Biochemist: The target is a YdhG-like domain-containing protein from Alphaproteobacteria: MAVAEKLSAVDAYLDGLEHRRKAEIETLRRLILAAVPDLVETIKWNAPSFGPGEDDRITMRLHPGDRLQLILHRGAKAGADDFFRFEDPDRLLSWAAPDRGVVTFRDEQDLAAKSAALGEVLRRWVACTTR

The starting design, our first reference, is a 90-residue minibinder: MSAYAEHQRQLFRQFDALFRKYKAKAARGESPQEPLREMEYIVDQLEGEPEDPAAYRDAIRKLERLAKEPGIDAAGLNRIIEMLRALLAQ

Where do they meet?

Structural biologist: On target strands bearing Arg61 and Arg100, and loops bearing Trp45, Asn46, His63, Pro64 and His73 through Ala80. The binder's first helix faces Trp45, Asn46, His63 and Pro64, while its second meets Trp45, the arginines and the long loop. All structures and binding effects here are computed, not measured, and reflect how a prediction model rates the interface.

Biochemist: What does p.Tyr4Phe + p.Leu11Phe do?

Structural biologist: That variant is far less likely to bind, by the model. In the reference's first helix, Tyr4 rests against target His63 and Pro64, and Leu11 against target Trp45. With a hydroxyl removed and leucine enlarged to a ring, the binder has no reliable placement. Either substitution could be responsible.

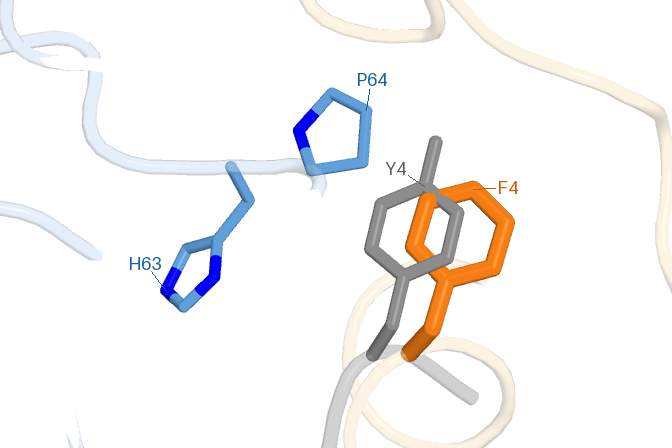
Close-up of p.Tyr4Phe with target His63 and Pro64, showing the old side chain in gray, the new in orange and target residues in blue. The close-ups each come from a single predicted structure, whose polar contacts are dashed; the text counts only contacts that most of the models share.

Biochemist: And p.Gln10Ser + p.Leu11Tyr + p.Asp44Trp?

Structural biologist: Predicted binding is about the same, so the reference stays. Ser10 keeps the hydrogen bond to target Asn46, and Tyr11 touches target Trp45 and Asn46. In the second helix, position 44 trades its salt bridge with target Arg61 for wider packing across Arg61, Ile71, Ala96, Arg100 and Val102. Gains and losses may cancel.

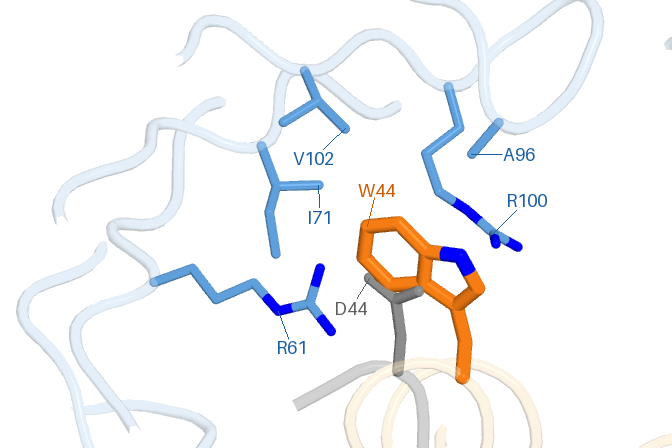
Close-up of p.Asp44Trp with target Arg61, Ile71, Ala96, Arg100 and Val102.

Biochemist: What about p.Arg37Lys + p.Tyr41Thr + p.Glu47Asp?

Structural biologist: It is computed to be strongly unfavorable. In the reference, Arg37 pairs with target Asp99, Tyr41 lies among target Trp45, His73, Gly75 and Arg100, and loop residue Glu47 pairs with target Arg61 and Arg67. Shorter side chains may fail to reach these partners, but there is no dependable complex to inspect.

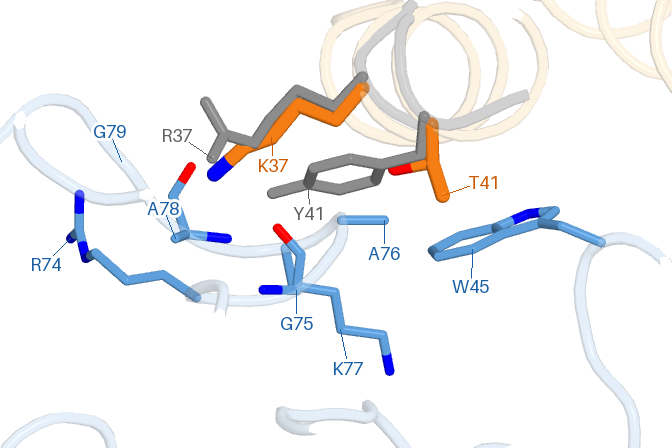
The p.Tyr41Thr and p.Arg37Lys substitutions overlaid on the reference pose, with target Trp45 and Arg74 through Gly79.

Biochemist: How does p.Gln10Tyr + p.Gln45Glu fare?

Structural biologist: It is predicted to bind much more weakly, and its placement is uncertain. Binder Gln10 normally hydrogen-bonds to target Asn46, and Gln45 to the backbone of target Met60. Tyrosine is bulkier and glutamate lacks the amide's hydrogen-bond donor, so either bond might suffer.

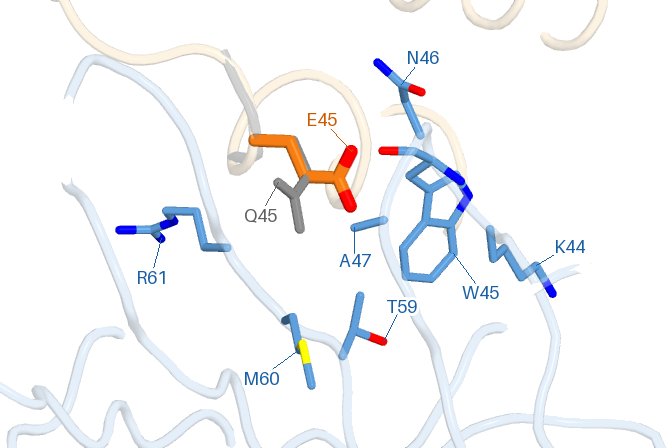
The p.Gln45Glu substitution overlaid on the reference pose, with target residues including Trp45, Met60 and Arg61.

Biochemist: What happens with p.Glu6Lys?

Structural biologist: This variant is predicted to bind more tightly and becomes the reference. Neither side chain at this first-helix position makes lasting contact with the target, so contacts don't explain the gain.

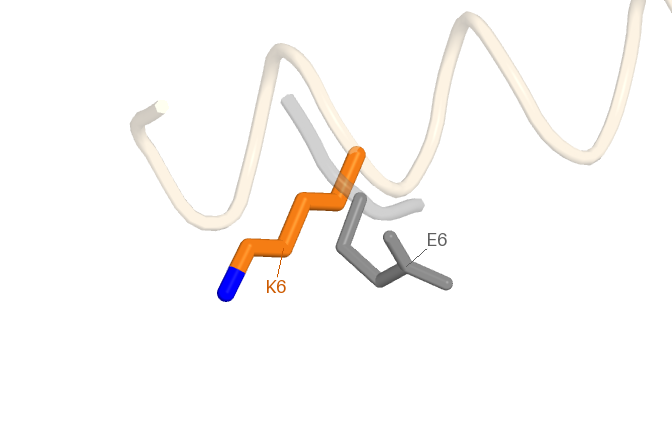
Close-up of p.Glu6Lys, with no target residue near enough to draw.

Biochemist: And p.Phe12Leu?

Structural biologist: It is computed to be unfavorable. Position 12 has no persistent target contact either way, yet binder Glu40 loses its salt bridge to target Arg100, and Gln45 switches its hydrogen bond from target Met60 to Arg61. Perhaps the smaller residue alters how the helices sit together.

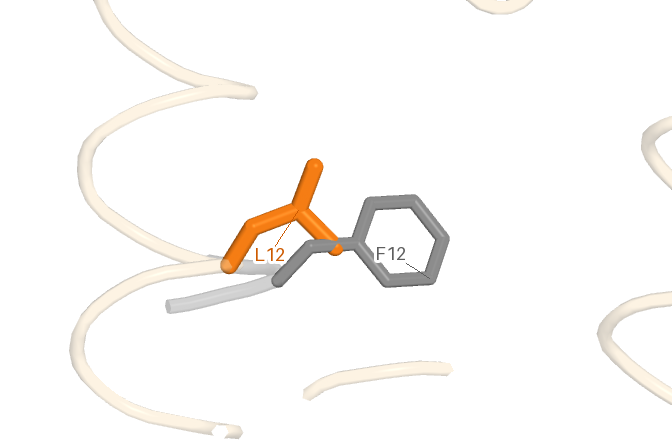
Close-up of p.Phe12Leu, with no target residue in drawing range.

Biochemist: What does p.Gln14Ile + p.Glu34Gln give?

Structural biologist: By the model, it is much less likely to bind. In the reference, Gln14 only grazes target Trp45 and Asn46, while Glu34 lies against target Ala76 and Lys77. The variant has no trustworthy pose, and those modest contacts don't explain so large a drop.

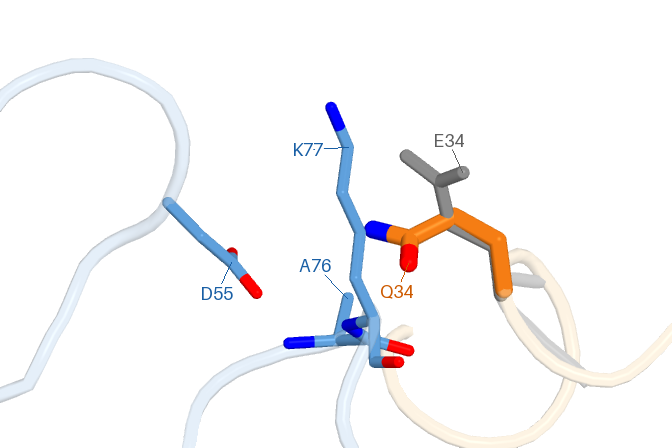
The p.Glu34Gln substitution overlaid on the reference pose, with target Asp55, Ala76 and Lys77.

Biochemist: How about p.Glu38Val + p.Asp44Glu?

Structural biologist: Much weaker binding is predicted, with no settled arrangement. Binder Glu38 normally leans on target Trp45 and Ala76, while Asp44 makes a backbone hydrogen bond with target Arg61 and a salt bridge with Arg100. Valine suits helices poorly, and glutamate may put the charge too far out, but their effects can't be separated.

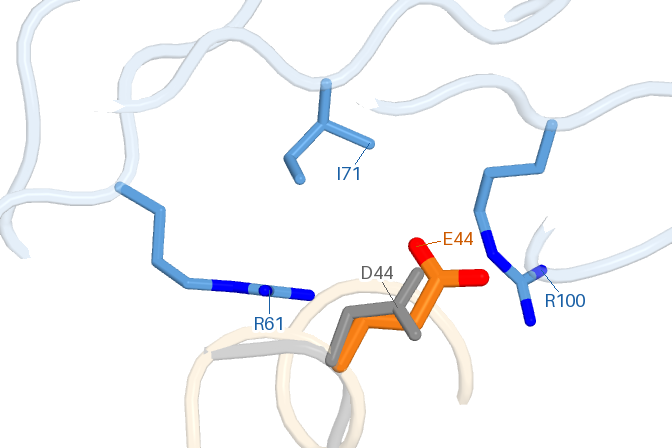
The p.Asp44Glu substitution overlaid on the reference pose, with target Arg61, Ile71 and Arg100.

Biochemist: And p.Ile42Trp + p.Glu47Ile?

Structural biologist: The pair is computed to be highly unfavorable. Binder Ile42 sits against target Trp45, where tryptophan may be too large, and isoleucine cannot replace the salt bridges from Glu47 to target Arg61 and Arg67. Without a credible pose, both explanations remain inferences.

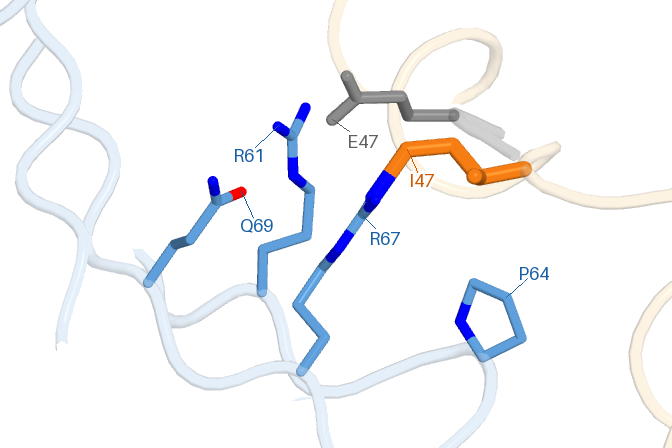
Close-up of p.Glu47Ile with target Arg61, Pro64, Arg67 and Gln69.

Biochemist: What does p.Gln10Thr do?

Structural biologist: The variant is predicted to bind more weakly. Threonine, probably poorly positioned, merely brushes target Asn46 instead of hydrogen-bonding to it. Length alone seems insufficient as a reason, since serine keeps that bond in the earlier combination. Binder Gln45 also loses contact with target Met60 and Arg61.

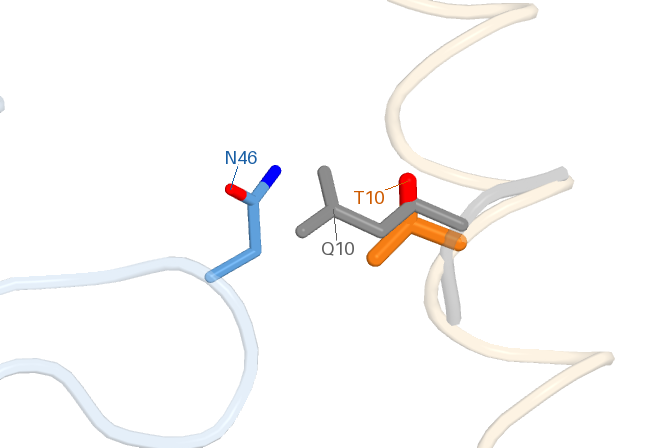
Close-up of p.Gln10Thr with target Asn46.

Biochemist: What about p.His7Tyr + p.Glu40Tyr + p.Gln45Met?

Structural biologist: It is less likely to bind, by the model. Each position still touches the target but gives up a polar interaction: position 7 its hydrogen bond to target Asn46, position 40 its salt bridge to Arg100, and position 45 its bond to the Met60 backbone. Packing apparently doesn't compensate.

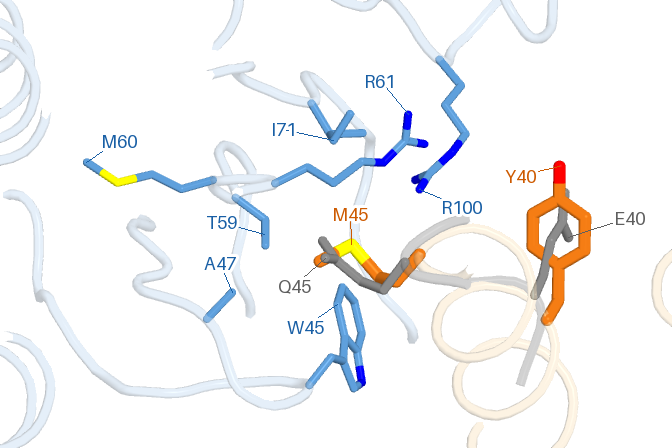
Close-up of p.Gln45Met and p.Glu40Tyr, with target residues including Thr59, Met60, Arg61 and Arg100.

Biochemist: And p.Tyr4Phe + p.Asp58Glu + p.Ile80Val?

Structural biologist: Together they are computed to be favorable, and join Lys6 in the reference. Phe4 lies against target His63 and Pro64 as tyrosine does, so the hydroxyl seems dispensable. Binder positions 58 and 80, in the third and fourth helices, have no stable target contacts. The gain has no evident source at the interface.

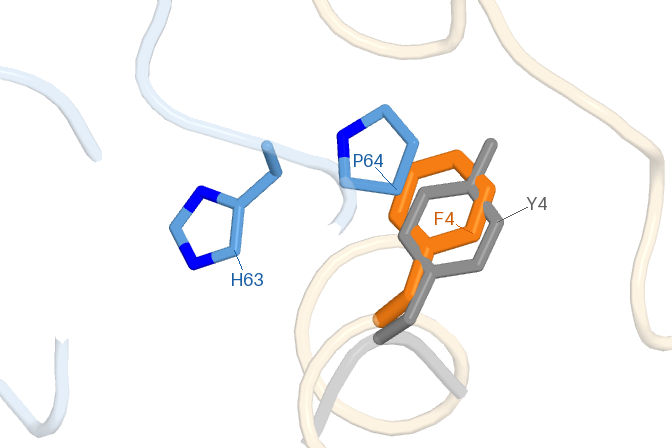
Close-up of p.Tyr4Phe with target His63 and Pro64.

Biochemist: How does p.Gln10Thr fare on this reference?

Structural biologist: Weaker binding is again predicted. Threonine touches target Asn46 without the hydrogen bond, which supports the idea that this bond matters. Binder Asp44 also loses touch with target Ile71.

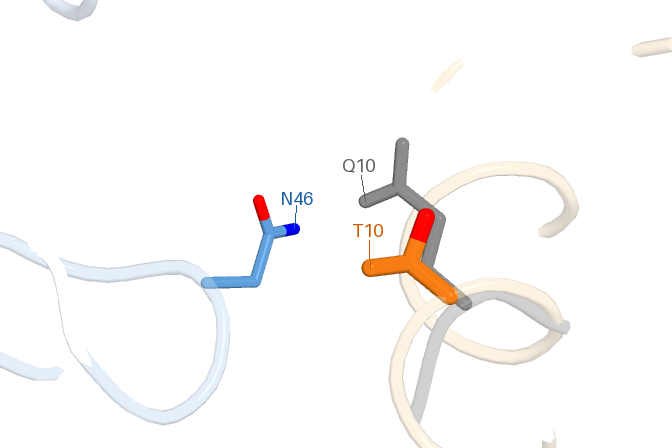
Close-up of p.Gln10Thr beside target Asn46.

Biochemist: And p.Leu11Phe alone?

Structural biologist: By the model, it is far less likely to bind. Leucine nestles against target Trp45, whereas phenylalanine leaves the binder without a reliable pose. This could account for the first variant too. Bulk alone isn't a sufficient explanation, because Tyr11 is tolerated alongside binder Ser10 and Trp44.

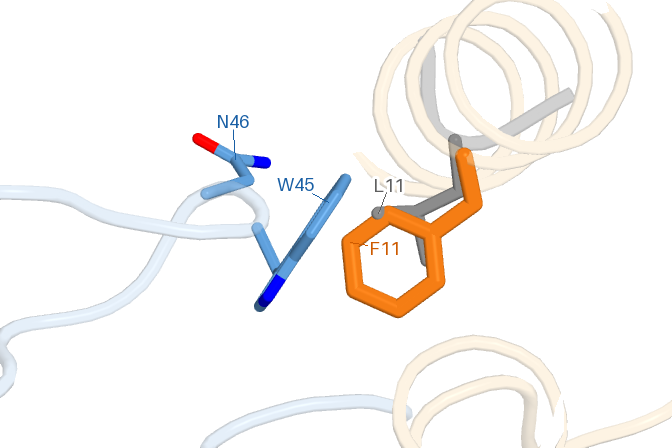
Close-up of p.Leu11Phe with target Trp45 and Asn46.

Biochemist: What happens with p.Phe4Asp?

Structural biologist: It is computed to be roughly neutral, and Phe4 stays. Aspartate loses contact with target His63, keeps Pro64 and hydrogen-bonds to the Gly65 backbone. Other contacts shift too, with binder His7 gaining a hydrogen bond to target His63. Polar interactions may make up for the ring.

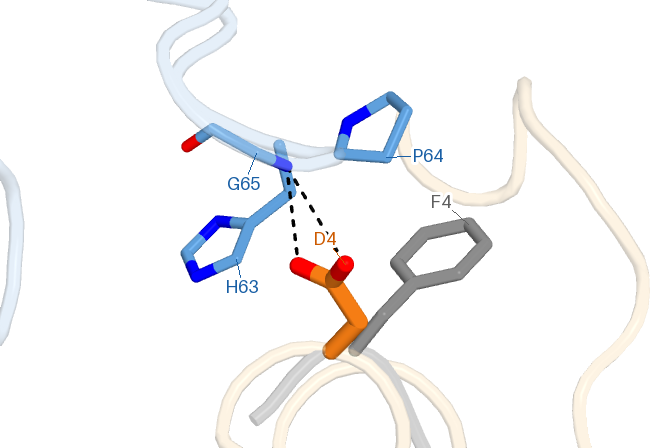
Close-up of p.Phe4Asp with target His63, Pro64 and Gly65.

Biochemist: How about p.Glu34Lys + p.Glu49Leu?

Structural biologist: It is predicted to bind more tightly and becomes the reference. Position 34 keeps contact with target Ala76 but leaves Lys77. In the binder's loop, Leu49 settles against target His63 and Pro64, where glutamate has no lasting contact, and binder Gln33 now meets target Ala78 and Gly79. Added nonpolar packing plausibly helps, though neither substitution is tested alone.

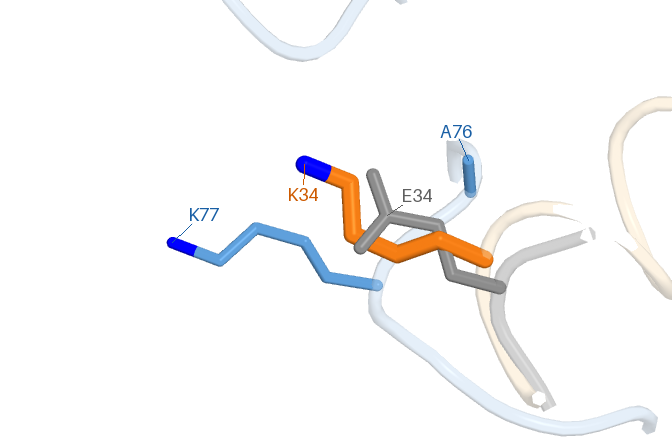
Close-up of p.Glu34Lys with target Ala76 and Lys77.

Biochemist: Which design is best overall?

Structural biologist: The one carrying p.Tyr4Phe + p.Glu6Lys + p.Glu34Lys + p.Glu49Leu + p.Asp58Glu + p.Ile80Val. Its interface is confidently modelled, and it is predicted to bind much more tightly than the start: MSAFAKHQRQLFRQFDALFRKYKAKAARGESPQKPLREMEYIVDQLEGLPEDPAAYREAIRKLERLAKEPGIDAAGLNRVIEMLRALLAQ

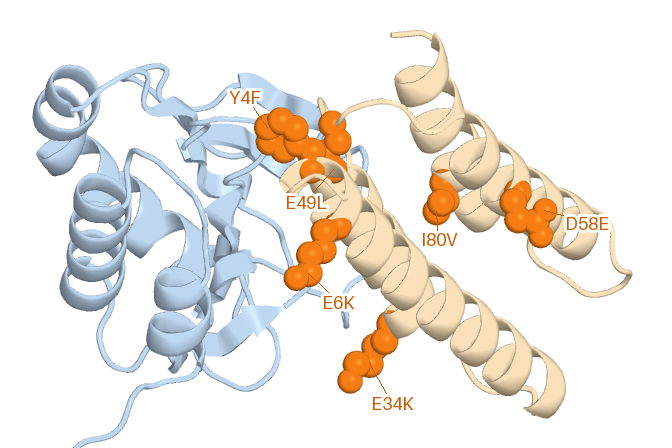
The whole final complex, with the target pale blue, the binder pale orange and side chains that differ from the start as orange spheres.

Biochemist: So what does this target want from a binder?

Structural biologist: The predictions favor surrounding target Trp45 with binder Leu11, Glu38, Tyr41 and Ile42. They favor hydrogen-bonding side chains, His7 and Gln10 for target Asn46 and Gln45 for the target's Met60 backbone. Acidic Glu40, Asp44 and Glu47 complement the target's arginines, although Trp44 is tolerated in one combination, and binder Arg37 pairs with target Asp99. Near target Pro64, position 4 accepts a ring or aspartate, and nonpolar Leu49 may help.

They disfavor binder Phe11, Thr10 and Leu12, each tested singly. Combinations that shorten Tyr41, enlarge Ile42 or replace the Gln45 amide also look worth avoiding, though the individual contributions remain unresolved.